# Binding a mixed surface on a Panacea domain protein

This site posed a problem of mixed chemistry. Aromatic and aliphatic side chains lay among charged ones on a helix, and the adjoining loop offered polar groups and exposed backbone. A binder had to cover nonpolar surface while accommodating groups that would otherwise interact with water.

The target was the antitoxin SocA-like Panacea domain-containing protein from Fusobacterium nucleatum, and the design was a 63-residue minibinder. All structures and outcomes here were computed rather than measured, and real binding may differ.

Target sequence: MIYNIFKRSVKNMEKILNVAEYIFKEYYRISGEYIDEMKLQKLLYFSQRESLAILNKPMFSENFEGWKYGPVSREVRTYFTPKDGITTNTEDIKSENKYIINNIILEYGSLAS

Starting binder: NSLFSDGGDPEMLIERFQVVQRLTVLATAAIEDGDESHAEEIAQLRERLRELIRRHREIEASQ

In silico complex, binder last:
């Protein structure tokens, strides 16, 4: 019982690379422009911040580094490429997390149009 | 200057980052390990985070 509960709880959090790929695709869908890495990292951070504040849970368990230049995930940096997004296999994310991310893109994405 | 480059109060931006980092660690442990020993700290940090976000949005709205 307890072990299965932990397994289900871990499975409910997203992997950061899946969130990053969703941001990459959705930013392009909304704006017509390819997101750069620095903005992707910023929107990842704001998505996590919003999940903690609104849903009282992290969207993903991976932490950020490099506070001097802003929060940075090294894993995302490793796999992110311009125009192709995350270069390893990713999976779709839950609809409740998409809602949060879409609002973050609109609020903080600095969209031209 | 370096943190987000959005013109906000640097001390508030740093505090917000640190609160997010701490909350992520504690809330992940609560979910993964069923560790309820930090529940009050999680609630306090979340309330602090909500206040920091509210203040940041008010500053942006005034500019």
């Amino acid at each position: 019982m307890i072990y299965n509960i932990f397994k289900r709880s871990v499975k409910n959090m997203e992997k950061i690379l899946n969130v990053a790929e969703y941001i990459f695709k959705e930013y392009y869908r909304i704006s017509g422009e390819y997101i750069d890495e620095m903005k992707l990292q910023k929107l990842l951070y704001f998505s996590q911040r919003e999940s903690l504040a609104i849903l009282n849970k992290p969207m993903f368990s991976e932490n950020f580094e490099g506070w001097k230049y802003g929060p940075v995930s090294r894993e995302v940096r490793t796999y992110f490429t311009p125009k192709d997004g995350i270069t390893t296999n990713t999976e779709d994310i839950k609809s409740e997390n998409k809602y949060i991310i879409n609002n973050i893109i609109l609020e903080y994405g600095s969209l031209a149009s | 200057n370096s943190l987000f480059s959005d013109g906000g109060d640097p001390e508030m931006l740093i505090e917000r980052f640190q609160v997010v980092q701490r909350l992520t660690v504690l809330a992940t442990a609560a979910i993964e390990d069923g560790d309820e020993s930090h529940a009050e700290e999680i609630a306090q940090l979340r309330e602090r985070l909500r206040e920091l976000i509210r203040r940041h949005r008010e500053i942006e709205a005034s500019q």

The binder met the target with an N-terminal loop and two helices. Each step altered the template, meaning the best design so far, and substitutions were carried forward only when they improved on it.

## The second helix and the N-terminal loop

In step 1, after Ile53 to Thr, the binder was predicted to hold the target more tightly than the starting design did. Ile53, on the second helix, had rested against target Arg49, whereas the smaller, more polar threonine made no steady contact. Elsewhere, binder Gln21 gained a hydrogen bond to target Asn63, while some packing against target Tyr45 and Ala53 was lost. The benefit may therefore have come from a small change in how the binder sat. Thr53 entered the template.

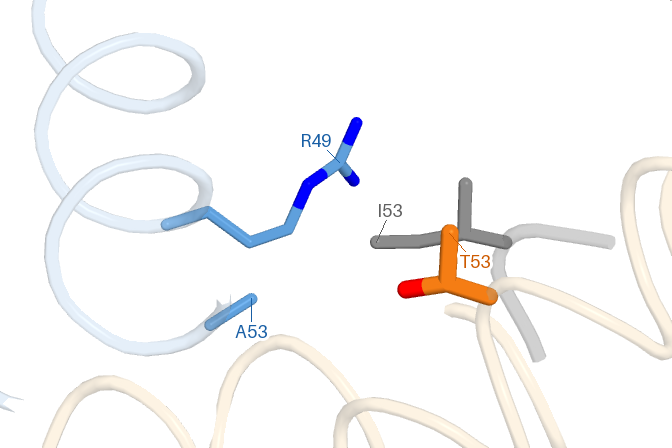
Ile53 to Thr, with the old side chain in gray, the new one in orange, and target Arg49 and Ala53 in blue. Here and below, any dashes link polar atoms that lie close in one sampled model; only those that persist from model to model count as bonds in the text.

Step 2 was Leu3 to Phe: essentially no change in predicted binding. In the binder's loop, leucine had touched target Tyr45, Gly70 and Pro71. The larger ring kept these neighbors and also reached Lys42 and Phe46, but covering more surface brought no clear advantage. The template kept Leu3.

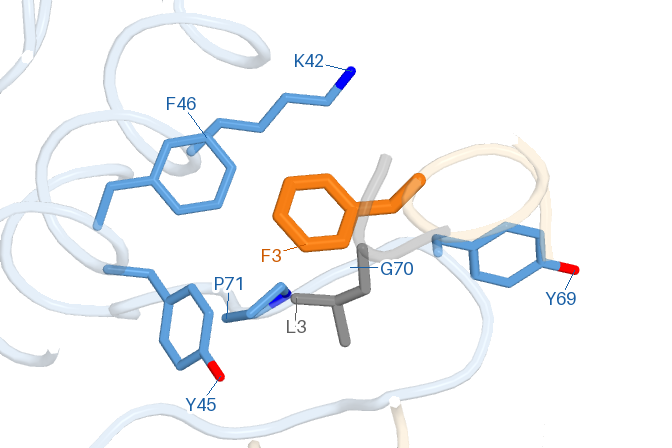
Leu3 to Phe among target Lys42, Tyr45, Phe46, Tyr69, Gly70 and Pro71.

## The face of the first helix

With Ala27 to Asn in step 3, modelled binding suffered. Both side chains lay against target Pro58, but binder Arg46 lost its hydrogen bond to the backbone of target Leu52. A proline ring offers an amide little to bond with, so the small nonpolar alanine was probably the better match.

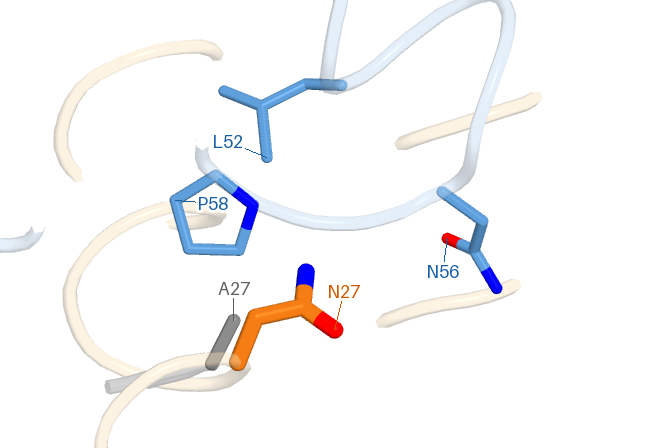
Ala27 to Asn near target Leu52, Asn56 and Pro58.

After Gln21 to Asn in step 4, the binder was expected to grip far more loosely than the template. Glutamine had nestled against target Asn63 and Phe64, hydrogen bonding to Asn63 and to the Phe64 backbone. Asparagine kept the bond to Phe64 and still touched Asn63, but lost the hydrogen bonding to Asn63 and the packing against Phe64. It carries the same amide on a chain one carbon shorter, which suggested that reach mattered.

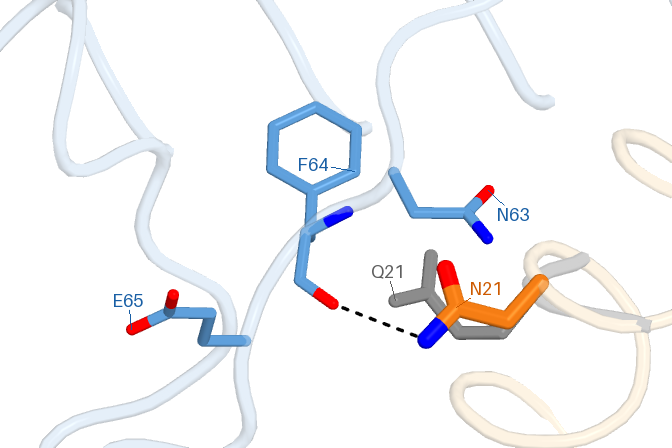
Gln21 to Asn beside target Asn63, Phe64 and Glu65.

Step 5 was Ile31 to Pro: a worse binder, by prediction. Isoleucine had covered a nonpolar patch formed by target Phe6, Val10 and Met13, while proline found no lasting partner. Proline also lacks the backbone NH that a helix uses for hydrogen bonding, so distortion may have added to the cost of lost packing.

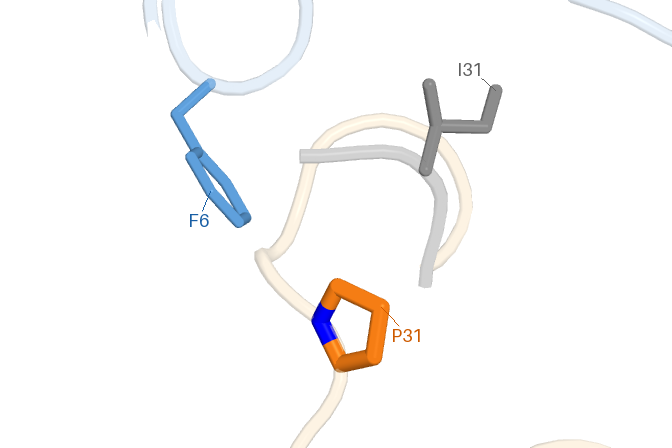
Ile31 to Pro near target Phe6, with the old binder laid onto the new pose.

## The flanks of the interface

Step 6 combined Asn1 to Glu, Leu3 to Phe, Asp6 to Ser and Arg46 to Gln, and predicted binding improved. Binder loop positions 1 and 6 had no settled target contact before or after, and Phe3 again extended to target Lys42 and Phe46. On the second helix, Arg46 had hydrogen bonded to the backbone of target Leu52, Ala53 and Ile54. Glutamine bonded to the backbone of target Asn56 instead, and binder Arg50 gained a hydrogen bond to that same residue.

Phe3 alone had been neutral, so the gain probably needed at least one of the other substitutions, though none could be singled out. All four entered the template.

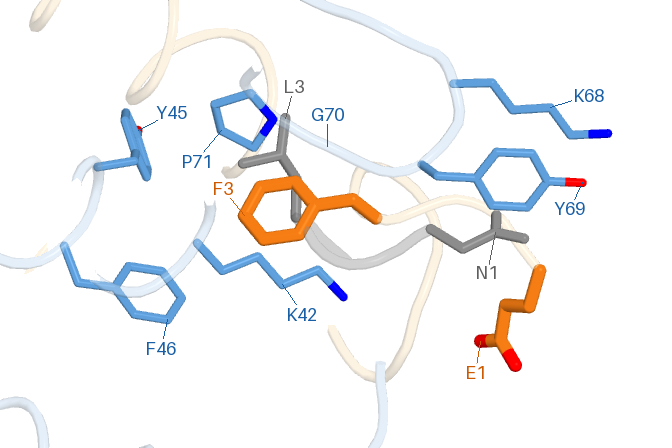
Leu3 to Phe and Asn1 to Glu, with target Lys42, Tyr45, Phe46 and Lys68 through Pro71.

## The central contacts and their surroundings

After Ala27 to Asn was repeated on this template in step 7, the computed hold on the target was far looser. Asparagine still met target Pro58, as alanine had, and no other contact changed. The direction fitted a preference for a small nonpolar residue, but the contacts did not explain the size of the loss.

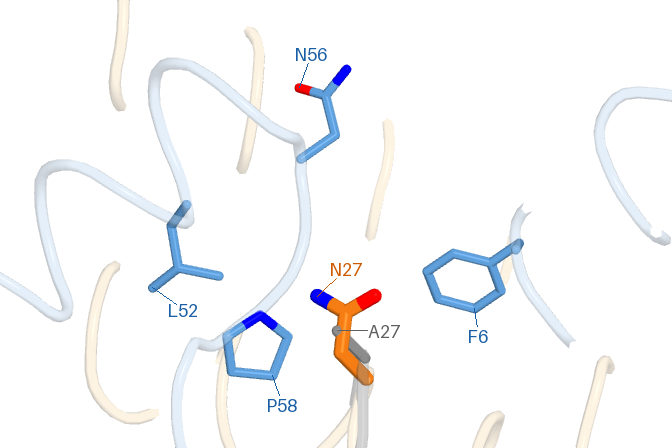
Ala27 to Asn with target Phe6, Leu52, Asn56 and Pro58.

Step 8 brought Phe17 to Gly, Gln21 to Ser, Asp35 to Pro and Leu49 to Ala: a far worse predicted binder. The variant could not be placed reliably on the target, so only the old contacts offered clues. Binder Phe17 had sat among target Tyr45, Phe64, Gly66 and Pro71, and Gln21 had bonded to target Asn63 and Phe64. Binder Leu49, on the second helix, had covered target Arg49, Leu52 and Ala53, while Asp35, in a binder loop, had no steady partner. Shortening three interface side chains plausibly removed too much support, but their separate effects were unknown.

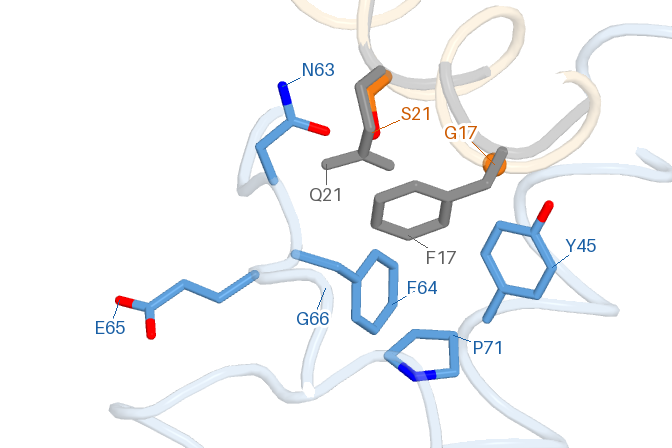
Phe17 to Gly and Gln21 to Ser near target Tyr45, Asn63 through Gly66 and Pro71, with the variant laid onto the earlier design's pose.

With Leu23 to Glu in step 9, predicted binding suffered severely. Leucine, on the first helix, had made a hydrophobic contact with target Leu52, and the glutamate variant had no dependable bound arrangement. Pressing a carboxylate against leucine would strip water from the charge without supplying a partner, a likely reason for the loss.

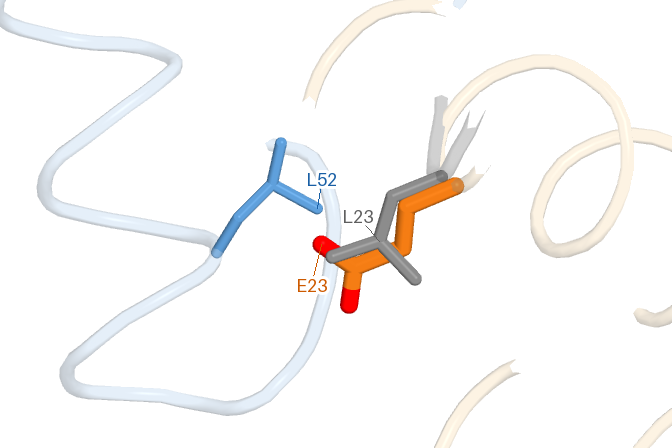
Leu23 to Glu beside target Leu52, with the variant laid onto the earlier design's pose.

After Phe3 to Met, Leu23 to Val, Gln46 to Asn and Arg50 to Glu in step 10, the binder was expected to hold on far more loosely than the template. Its position on the target was uncertain. In the template, Phe3 had lain on the patch around target Tyr45, Leu23 had touched target Leu52, and Gln46 and Arg50 had hydrogen bonded to target Asn56, with Arg50 also reaching the Ala53 backbone. Shorter side chains, the missing ring or the charge reversal could each have contributed.

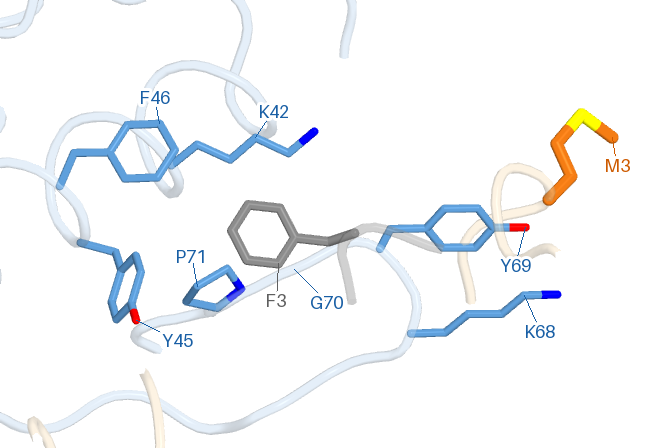
Phe3 to Met near target Lys42, Tyr45, Phe46 and Lys68 through Pro71, with the variant laid onto the earlier design's pose.

Step 11 was Leu23 to Ala: a far worse binder in the prediction. Alanine still touched target Leu52, but binder Gln21 lost a hydrogen bond to target Asn63. Taken with the glutamate result, this suggested that position 23 needed both nonpolar character and bulk. A methyl group can preserve a contact while burying much less surface.

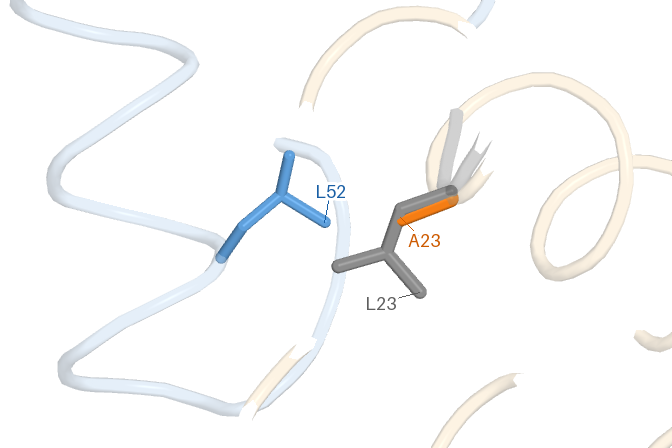
Leu23 to Ala beside target Leu52.

## Along the target's loop and the neighboring helix

With Phe3 to Leu in step 12, modelled binding was largely unaffected. Leucine stayed against target Lys42 and Phe46 but gave up Tyr45, Gly70 and Pro71. As in step 2, either hydrophobic side chain seemed adequate, perhaps because a loop can adjust around it. Phe3 remained in the template.

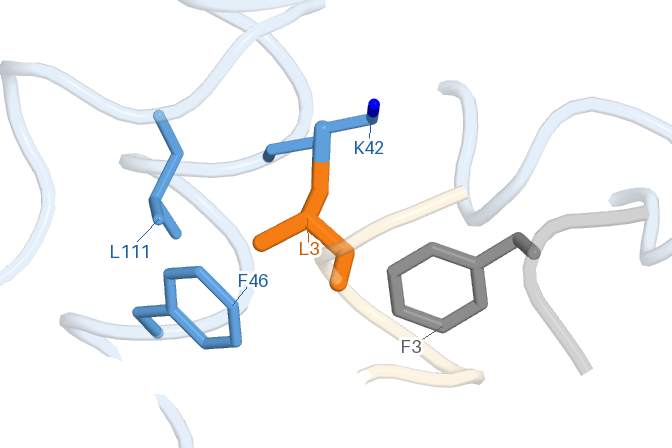
Phe3 to Leu near target Lys42, Phe46 and Leu111, with the old binder laid onto the new pose.

After Gln21 to Asn was repeated in step 13, the predicted grip was far weaker than the template's. The shorter amide again kept its bond to the backbone of target Phe64, while losing the packing there and the hydrogen bonding to Asn63. Binder Phe17 also parted from target Tyr45, as it had in step 4. The same pattern on two templates strengthened the case for glutamine's length.

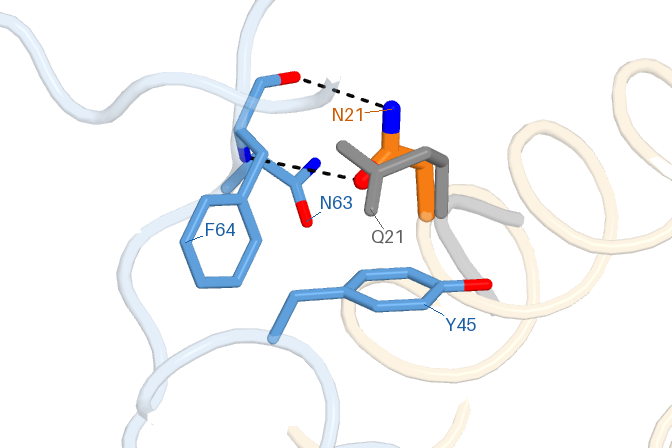
Gln21 to Asn with target Tyr45, Asn63 and Phe64.

Step 14 was Gln21 to Tyr: a far worse binder, as computed. Tyrosine still touched target Asn63 and bonded to it through the binder's backbone, but the side-chain hydrogen bonds and all contact with target Phe64 disappeared. A new salt bridge between binder Arg57 and target Glu107 did not compensate. Length alone was apparently insufficient, since a rigid phenol cannot reproduce the donor and acceptor geometry of an amide.

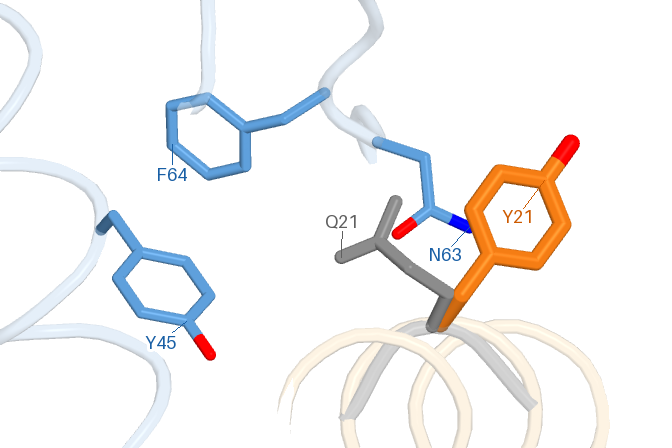
Gln21 to Tyr with target Tyr45, Asn63 and Phe64.

With Arg16 to Met in step 15, predicted binding improved. Arg16, on the first helix, had leaned against target Arg49, bringing positive charges close together. Methionine kept the contact with a flexible, uncharged chain, which probably relieved the repulsion. Binder Phe3 also gained a backbone-to-backbone hydrogen bond with target Tyr69, and binder Phe17 and His56 reached target Glu65 and Phe46, respectively. Met16 entered the template.

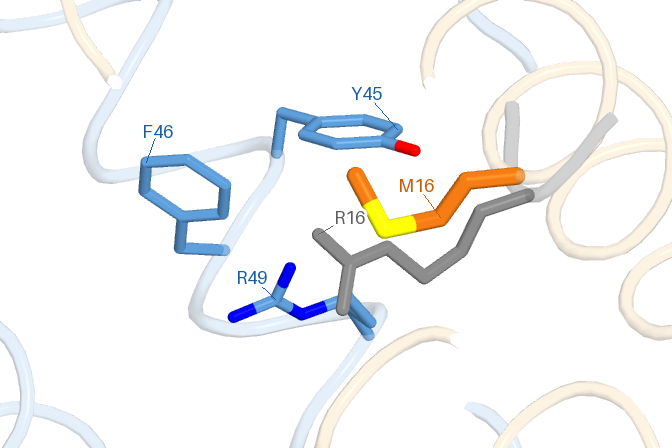
Arg16 to Met near target Tyr45, Phe46 and Arg49.

After Ser2 to Asp in step 16, the binder was predicted to hold on about as tightly as the template. Serine, in the N-terminal loop, had only grazed target Met38 and Tyr69. Aspartate met them more fully but formed no hydrogen bond or salt bridge, which may explain why the closer fit added little. The template kept Ser2.

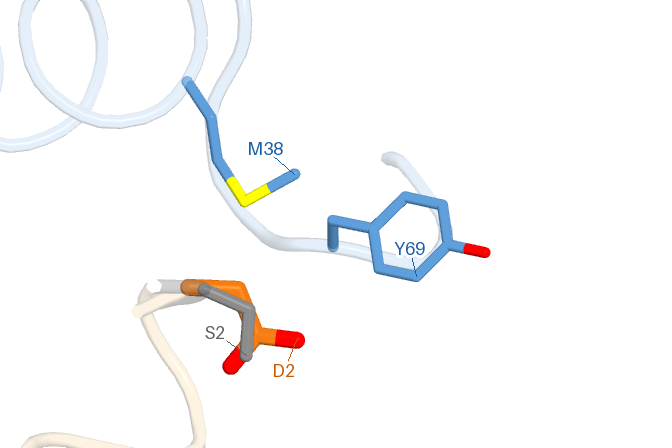
Ser2 to Asp beside target Met38 and Tyr69.

## The interface as a whole

The best design came from step 15 and was predicted to bind far better than the start. It carried Asn1 to Glu, Leu3 to Phe, Asp6 to Ser, Arg16 to Met, Arg46 to Gln and Ile53 to Thr.

Final binder: ESFFSSGGDPEMLIEMFQVVQRLTVLATAAIEDGDESHAEEIAQLQERLRELTRRHREIEASQ

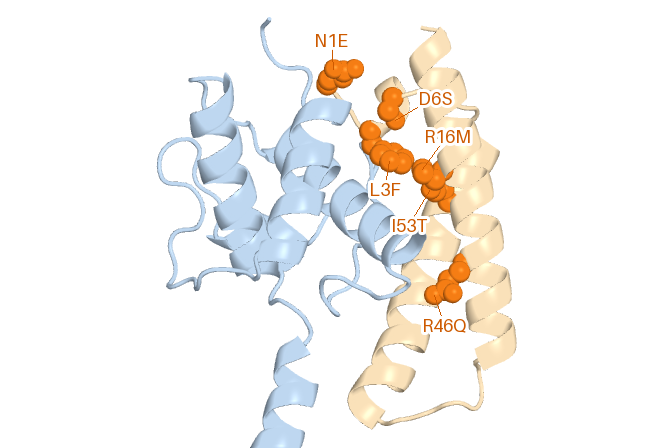
The final complex, with the target in pale blue, the binder in pale orange, and side chains that differ from the start as orange spheres.

The predictions favored an interface anchored by the binder's first helix. They called for glutamine at position 21 to reach target Asn63 and Phe64, a leucine-sized hydrophobe at 23 against target Leu52, and a small nonpolar residue at 27 against target Pro58. At 16, uncharged methionine was preferred beside target Arg49, and at 31 isoleucine was preferred to proline. Binder Phe17, Val20, Thr24 and Leu49 also lay in the interface, though none was tested alone.

On the second helix, the predictions favored threonine over isoleucine at 53, while Gln46 was supported only as part of a group. The binder's loop was more tolerant, accepting Ser or Asp at 2 and Leu or Phe at 3. The choices to avoid were a shorter amide or a bulky ring at 21, a negative charge or a truncated side chain at 23, a larger polar residue at 27, proline at 31, and a positive charge at 16 facing the target's arginine.